Side-chain swaps in a minibinder against Flavobacterium GldH

The target is the gliding motility lipoprotein GldH from Flavobacterium.

Target sequence: MKIKISLLFLVLFLLQSCNESAIYRNFDSNFDNNRWPSNDSRTFSFTLEKEENANLVLHFGHIYDFQFESIPLEVNMTYPDGNKETISLDLKVKNEKGEDMADCSGDVCDLYYNLKSNFHFQKGNYKVVITNKFNSAYLPNVLGVGVQIIK

Starting binder sequence: QESEEERERRRREALRQIAEQVLERLREHSEADYEVFLQAYESGMRARQALRFLASLMEYSPPPLAAVLYQKYRELARALR

Predicted complex (target, then binder):
């Protein structure tokens, strides 16, 4: 009895430890018909309670065997001091062999791209706006877009 | 036996054969779907990718268009066998 209870707590503790690597994680999967309209923007606002050294990670979810080799995105950042930055990104989705670069489980693929590596985040409020700049009406087979802050 | 190059050529030809009809019907119903399908096709969309796109289009299209897209889906699927 006592040993079994202790093993259960140990397993639960280990599971919680696996989830503590991200300071912030949000993934917007509210895409009608798995379509991301051109010039549609998704906004991620968060507050850091202290300065951190971490990666700023873009998360792109898509269906397996994506139709395009890369997608044009615009990332607009607002920093705690009010400074703004625009990052124009051609997000590579397929390698030179035409294979998805994402981590795929069946038809569900998750691509992670470091917008900033080992970046010094200040304490305060951030806003990250990710805009689809695809040169047609929408990107098909999109499952979601997100932002992570990973130590 | 069919070589990988022969298989790819056969599949590409099958896509070419249905693409004009798909594009014509999409344009009648949705300029947006037409533009995206056309851009995917011109960007080198492979037959299996097209099959997935047709499935998505069928799901979200009015019944008359969905029926036409289903016929093209079946034609393309047979070529992928």
């Amino acid at each position: 009895m006592k040993i079994k209870i202790s093993l259960l707590f140990l397993v639960l503790f280990l599971l919680q430890s696996c989830n503590e690597s991200a300071i912030y994680r949000n993934f917007d999967s509210n895409f009608d018909n798995n379509r991301w309209p051109s010039n549609d923007s998704r906004t991620f606002s968060f507050t850091l309670e202290k300065e951190e050294n971490a990666n700023l990670v873009l998360h792109f979810g898509h269906i397996y065997d994506f139709q395009f080799e890369s997608i044009p995105l615009e990332v607009n950042m607002t920093y705690p001091d009010g400074n703004k930055e625009t990052i124009s990104l051609d997000l590579k989705v397929k390698n030179e062999k035409g294979e998805d670069m994402a981590d795929c489980s069946g038809d569900v693929c998750d691509l992670y791209y470091n917008l900033k590596s080992n970046f010094h985040f200040q304490k305060g409020n951030y806003k990250v706006v990710i805009t689809n700049k695809f040169n047609s009406a929408y990107l098909p087979n999109v499952l979601g877009v997100g932002v992570q802050i990973i130590k | 036996q069919e070589s990988e190059e022969e298989r790819e050529r056969r599949r590409r030809e099958a896509l070419r054969q249905i693409a004009e009809q798909v594009l014509e019907r999409l344009r009648e119903h949705s300029e947006a779907d037409y533009e995206v399908f056309l851009q995917a096709y011109e960007s080198g969309m492979r037959a299996r990718q097209a099959l997935r796109f047709l499935a998505s289009l069928m799901e979200y299209s009015p019944p008359p268009l969905a029926a036409v897209l289903y016929q093209k889906y079946r034609e393309l699927a047979r070529a992928l066998r």

All structures and binding effects described here come from computation, and none has been measured.

Round 1 pairs Gln39Ala with Tyr60Phe, and the design ranks better than the start. Gln39 lies against target Phe134 and hydrogen-bonds to target Asn135, whereas alanine only brushes target Phe68 and Phe134. Phe60 rests on target Asn33 as the tyrosine does. Both swaps remove polar groups, which may lower the cost of shedding water, but neither can be credited alone. This design becomes the parent, the running best on which further swaps are made.

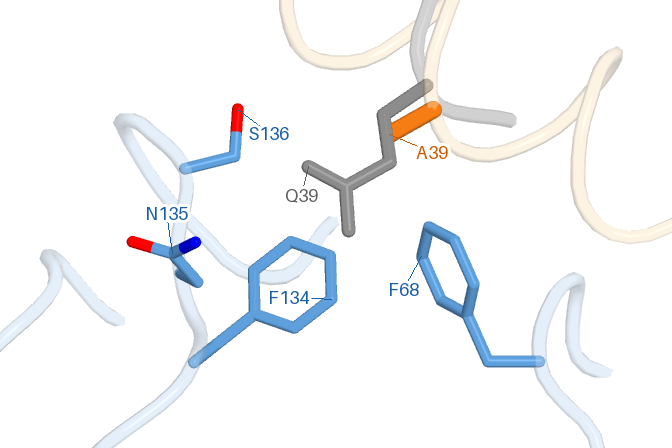
Gln39Ala near target Phe68, Phe134 and Asn135, with the old side chain gray, the new one orange and target residues blue. The close-ups each come from a single predicted structure, whose polar contacts are dashed; the text counts only contacts that most of the models share.

In round 2, Ala39Gln and Phe60Arg rank far worse than the parent, and no reliable binding arrangement emerges. The starting design docks with Gln39, so suspicion falls on Arg60, which replaces a ring lying on target Asn33 with a positive charge near target Arg35.

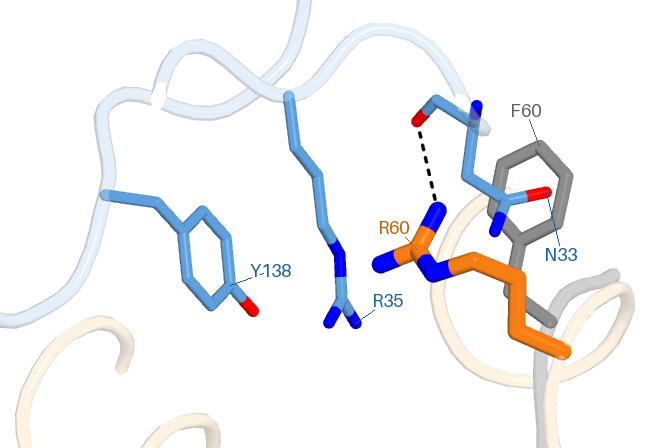
Phe60Arg beside target Asn33, Arg35 and Tyr138.

Round 3 introduces Leu57Glu, and the modelled interface deteriorates sharply, leaving the binder's placement uncertain. Leu57, in the third helix, only grazes target Arg35 and Tyr138, so its contacts explain little. It may fill a sheltered space where a charge is costly.

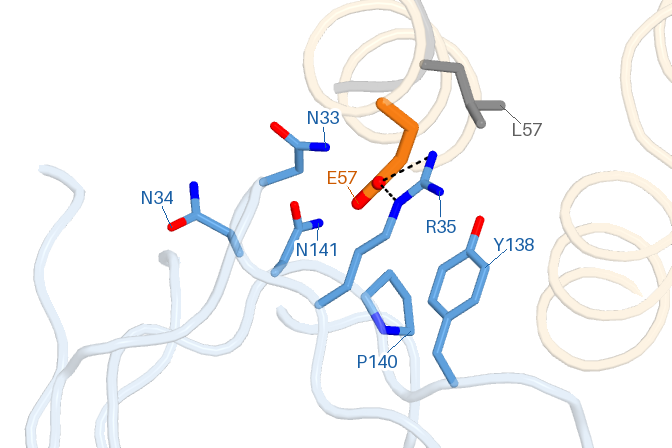
Leu57Glu with target residues including Arg35, Tyr138 and Pro140.

Asp33Ser, in round 4, is predicted to weaken binding. From the second helix, Asp33 forms a salt bridge with target Arg35 and a hydrogen bond with target Tyr138. Serine keeps only the hydrogen bond, and although binder Ala32 now leans on Tyr138, this apparently does not replace the charge pair.

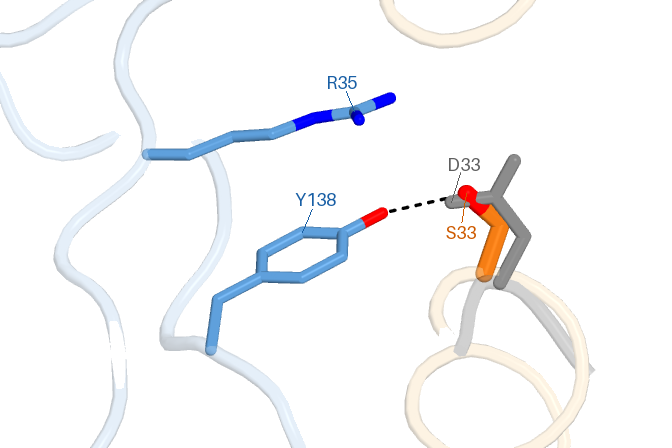
Asp33Ser facing target Arg35 and Tyr138.

Round 5 tests Asp33Leu, which ranks far worse and yields no dependable model of the complex. Leucine is close to aspartate in size but can make neither the salt bridge nor the hydrogen bond, which probably explains why it fares worse than serine.

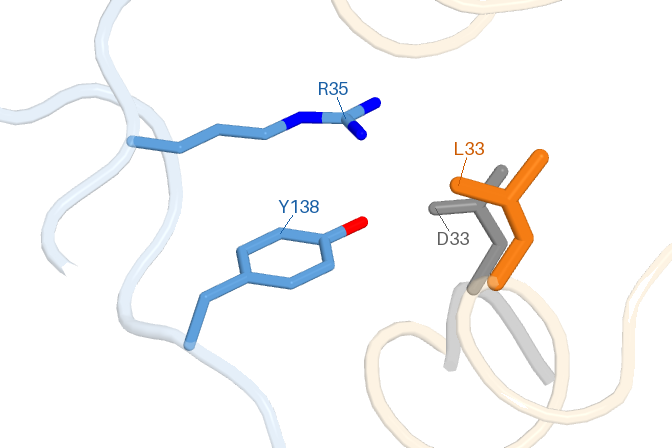
Asp33Leu, superimposed on the parent complex, with target Arg35 and Tyr138.

With Asp33Arg in round 6, the complex is predicted to be greatly destabilized, and the docking is again uncertain. A long cation in place of the acid would be expected to repel target Arg35. None of these rounds displaces the round 1 design.

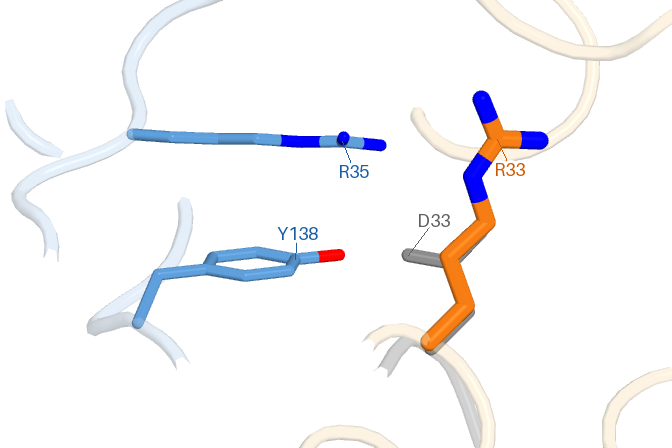
Asp33Arg next to target Arg35 and Tyr138.

Round 7 makes Gln49Gly in the third helix, and the modelled interface improves. In the parent, Gln49 lies on target Asp65 and hydrogen-bonds to the backbone of target Phe66, while its own backbone bonds to target Gln67. Glycine instead makes a backbone hydrogen bond to target Asn141, and binder Met45, Arg46 and Arg48 settle against target Gln67, Asp65 and Tyr64, respectively. Glycine usually costs a helix some stability, but here the missing side chain seems to let its neighbours approach the target loop. This design is the new parent.

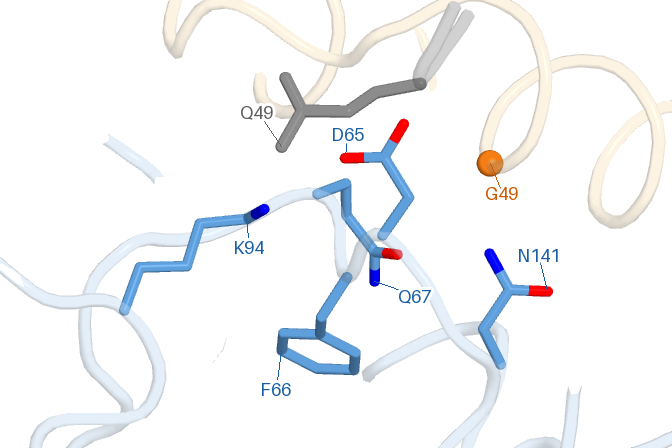
Gln49Gly among target Asp65, Phe66, Gln67 and Asn141.

Round 8 combines Ala40Val and Arg46Lys, and the pair ranks worse. Valine touches the same target residues as alanine, Gln67 and Phe68, while lysine, in the binder's loop, loses the arginine's hold on target Asp65. Binder Val36 and Arg52 gain hydrogen bonds, but Met45, Arg48 and Arg52 lose packing along the target. Either added bulk at 40 or the missing guanidinium group at 46 could be responsible.

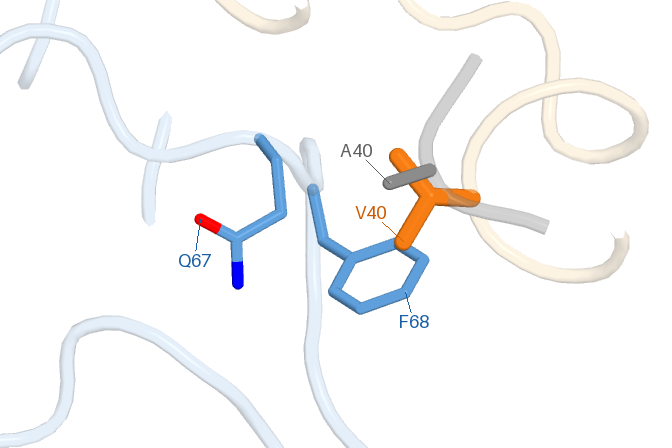
Ala40Val against target Gln67 and Phe68.

Ala40Met, alone in round 9, is predicted to weaken binding greatly. Methionine still meets target Gln67 and Phe68. The backbones of binder Glu35 and Val36 gain hydrogen bonds to target Ser136, while binder Ser56 loses one to target Asn33. These changes hardly account for so large a loss, but taken with the valine result they suggest little room at position 40.

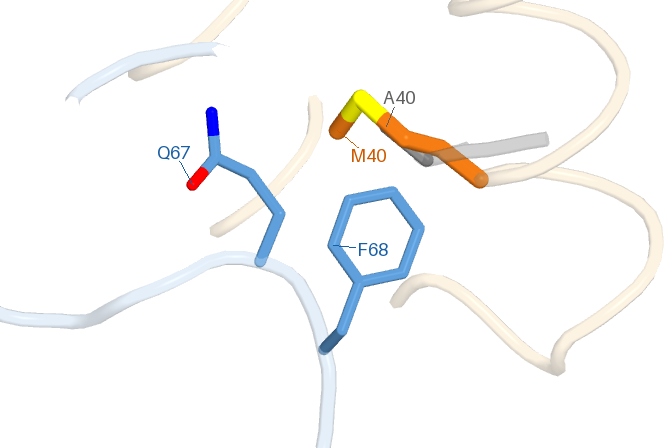
Ala40Met against target Gln67 and Phe68.

In round 10, Asp33Ser and Leu57Gln together rank far worse. Ser33 again keeps the bond to target Tyr138 without the salt bridge, and Gln57 hydrogen-bonds to target Arg35. Binder Arg48 and Gly49 gain contacts, while Arg46, Arg52 and Phe53 lose some. Serine alone costs less in an earlier parent, which suggests that a polar residue at 57 adds to the damage despite its new bond.

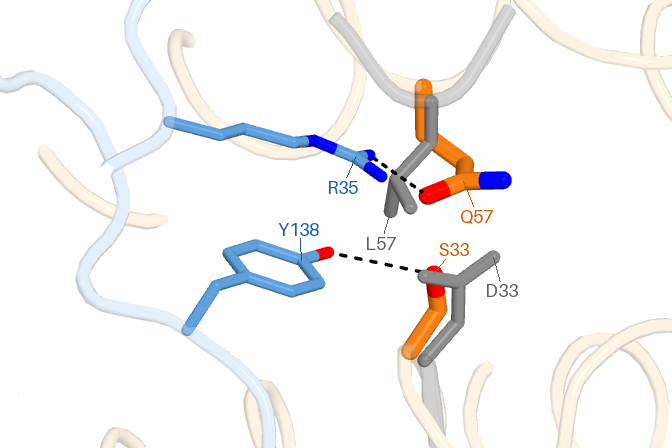
Asp33Ser and Leu57Gln with target Arg35 and Tyr138.

Round 11 brings Ala32Leu and Leu57Ile, and the modelled interface deteriorates severely, with no trustworthy placement of the binder. In the parent, Ala32 just reaches target Ala137, and Leu57 skims target Arg35 and Tyr138. Leucine may be too large at 32, or the β-branched isoleucine may fit the helix poorly at 57, and the round cannot separate the two.

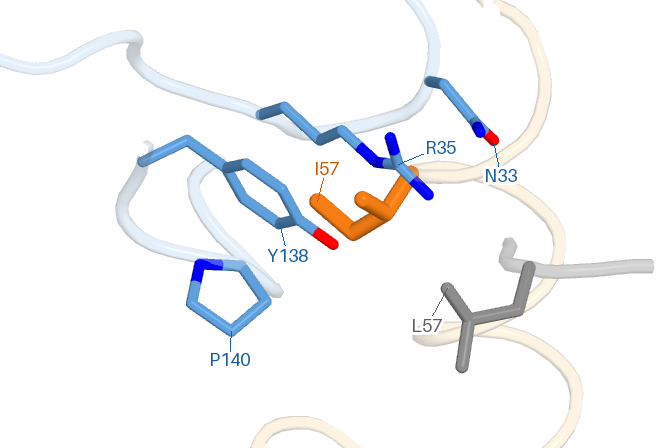
Leu57Ile, overlaid on the parent complex, near target Asn33, Arg35, Tyr138 and Pro140.

Ser43Leu and Arg46Tyr, in round 12, are predicted to destabilize the complex strongly, and no convincing docking is found. The small Ser43 sits against target Phe68, and Arg46 against target Asp65. Leucine could crowd the ring, while tyrosine removes a positive charge from an acidic stretch of the target. The round 7 design remains the parent.

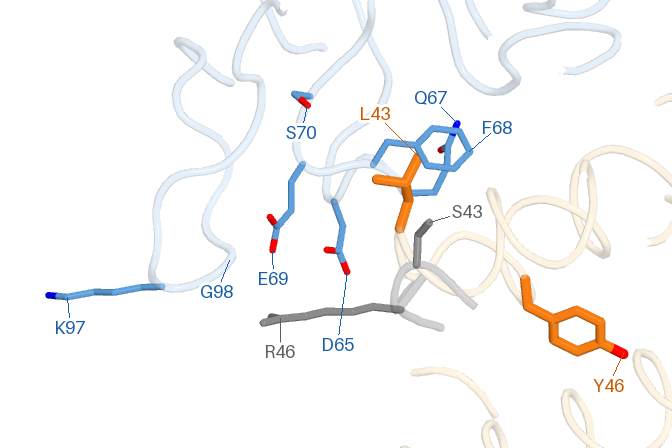
Ser43Leu and Arg46Tyr, superimposed on the parent complex, with target residues including Asp65, Phe68 and Glu69.

Round 13 makes Phe53Leu, which ranks far better. Phenylalanine contacts target Tyr138 and Pro140, and leucine keeps only Pro140. The backbones of binder Glu35 and Val36 now hydrogen-bond to target Ser136, and binder Arg46 leaves target Asp65 for a salt bridge with target Glu69. Binder Ala40 and Arg48 lose contact with target Gln67 and Tyr64, respectively. The smaller hydrophobic side chain probably lets the helices seat more comfortably, since the Ser136 bonds also appear in round 9 and cannot explain the gain alone. This design becomes the parent.

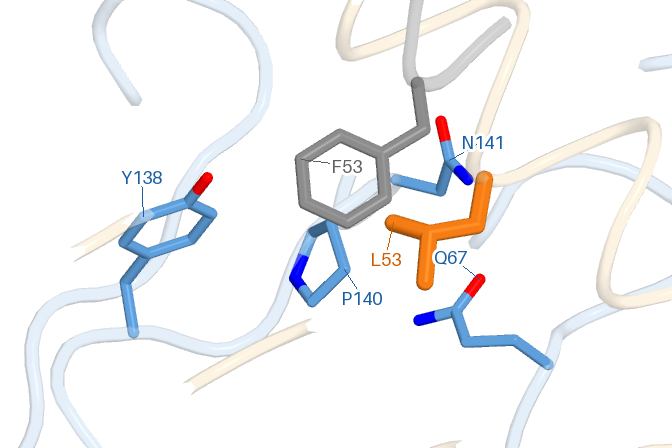
Phe53Leu among target Gln67, Tyr138, Pro140 and Asn141.

In round 14, Arg46Phe with Arg48Glu is predicted to weaken binding substantially. The parent's Arg46 pairs with target Glu69 and lies on target Gly98, and its Arg48 pairs with target Asp65. Neither replacement keeps a steady contact. The binder shifts, breaking the bond from its Val36 to target Ser136 and lifting its Phe60 off target Arg35. Losing both cations and adding an acid beside an acidic loop is a plausible cause.

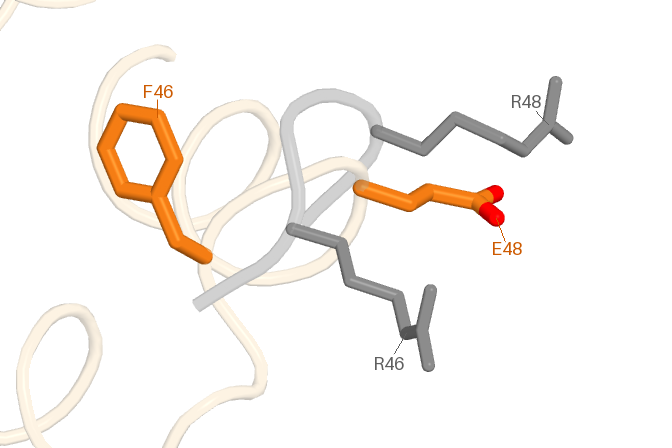
Arg46Phe and Arg48Glu, with the parent laid onto the variant's position and no target residue near enough to be drawn.

Round 15 tests Arg52Glu, and the ranking is essentially unchanged. Arg52 lies on target Ile63 and Asp65, bonds to the backbone of target Tyr64 and forms a salt bridge with target Asp107. Glutamate gives these up and sits near both acids, and contacts made by binder Val36, Arg46 and Phe60 also lapse. New contacts from binder Ala40, Gly49 and Leu53 to target Gln67 may compensate. The swap is not carried forward.

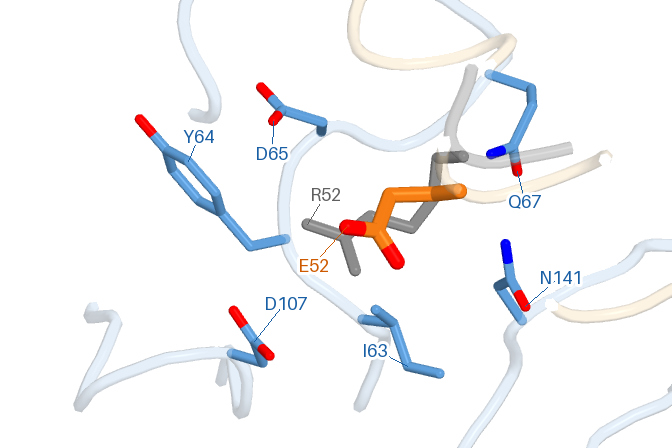
Arg52Glu near target Ile63, Tyr64, Asp65 and Asp107.

Round 16 combines Asp33Trp with Arg52Glu and ranks far worse, giving no reliable bound structure. Because Arg52Glu alone is about neutral, the likely cause is tryptophan, which puts a bulky, uncharged ring where aspartate engages target Arg35 and Tyr138.

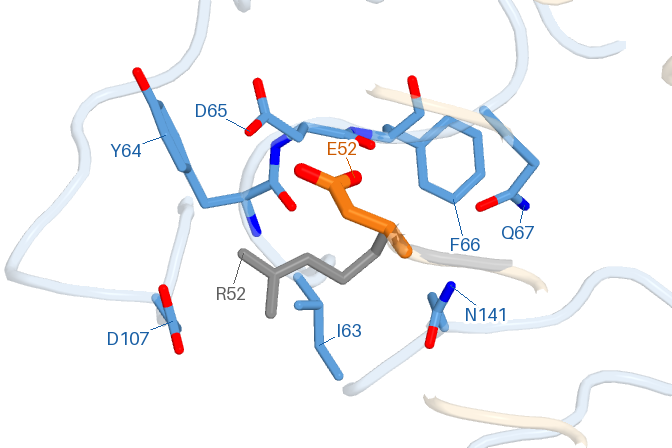
Arg52Glu, overlaid on the parent complex, with target residues including Tyr64, Asp65 and Asp107.

The best design overall is that of round 13, carrying Gln39Ala, Gln49Gly, Phe53Leu and Tyr60Phe. It ranks far better than the start, and its interface is predicted with confidence.

Final binder sequence: QESEEERERRRREALRQIAEQVLERLREHSEADYEVFLAAYESGMRARGALRLLASLMEFSPPPLAAVLYQKYRELARALR

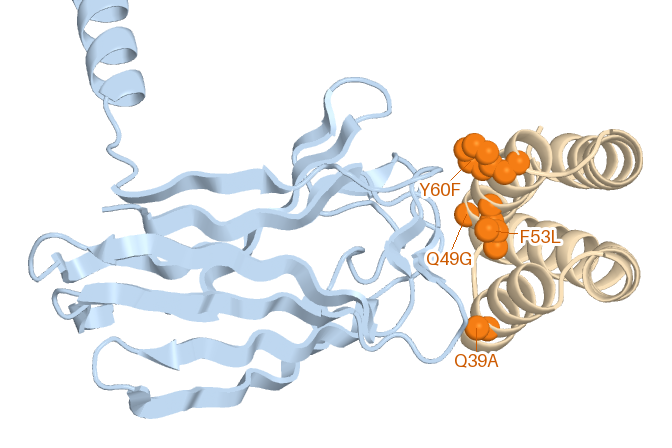
The final complex, with the target pale blue, the binder pale orange and the side chains that differ from the start as orange spheres.

Against this target, the predictions favor an aspartate at binder position 33, paired with target Arg35 and Tyr138, since every replacement tried there ranks worse. They favor compact hydrophobic side chains over target Pro140, where Val36 sits and leucine outperforms phenylalanine at 53. Leu57 is best retained despite its light contacts, along with an aromatic ring at 60 against target Asn33 and Arg35.

Along the target loop from Tyr64 to Glu69, the predictions favor small binder residues, glycine at 49 and alanine at 40, with arginines at 46 and 48 reaching target Glu69 and Asp65. The case for those arginines rests on paired swaps, and Arg52 proves replaceable despite its extensive contacts. The changes to avoid are loss of the acid at 33, added bulk at 40, polar side chains at 57 and, probably, a positive charge at 60.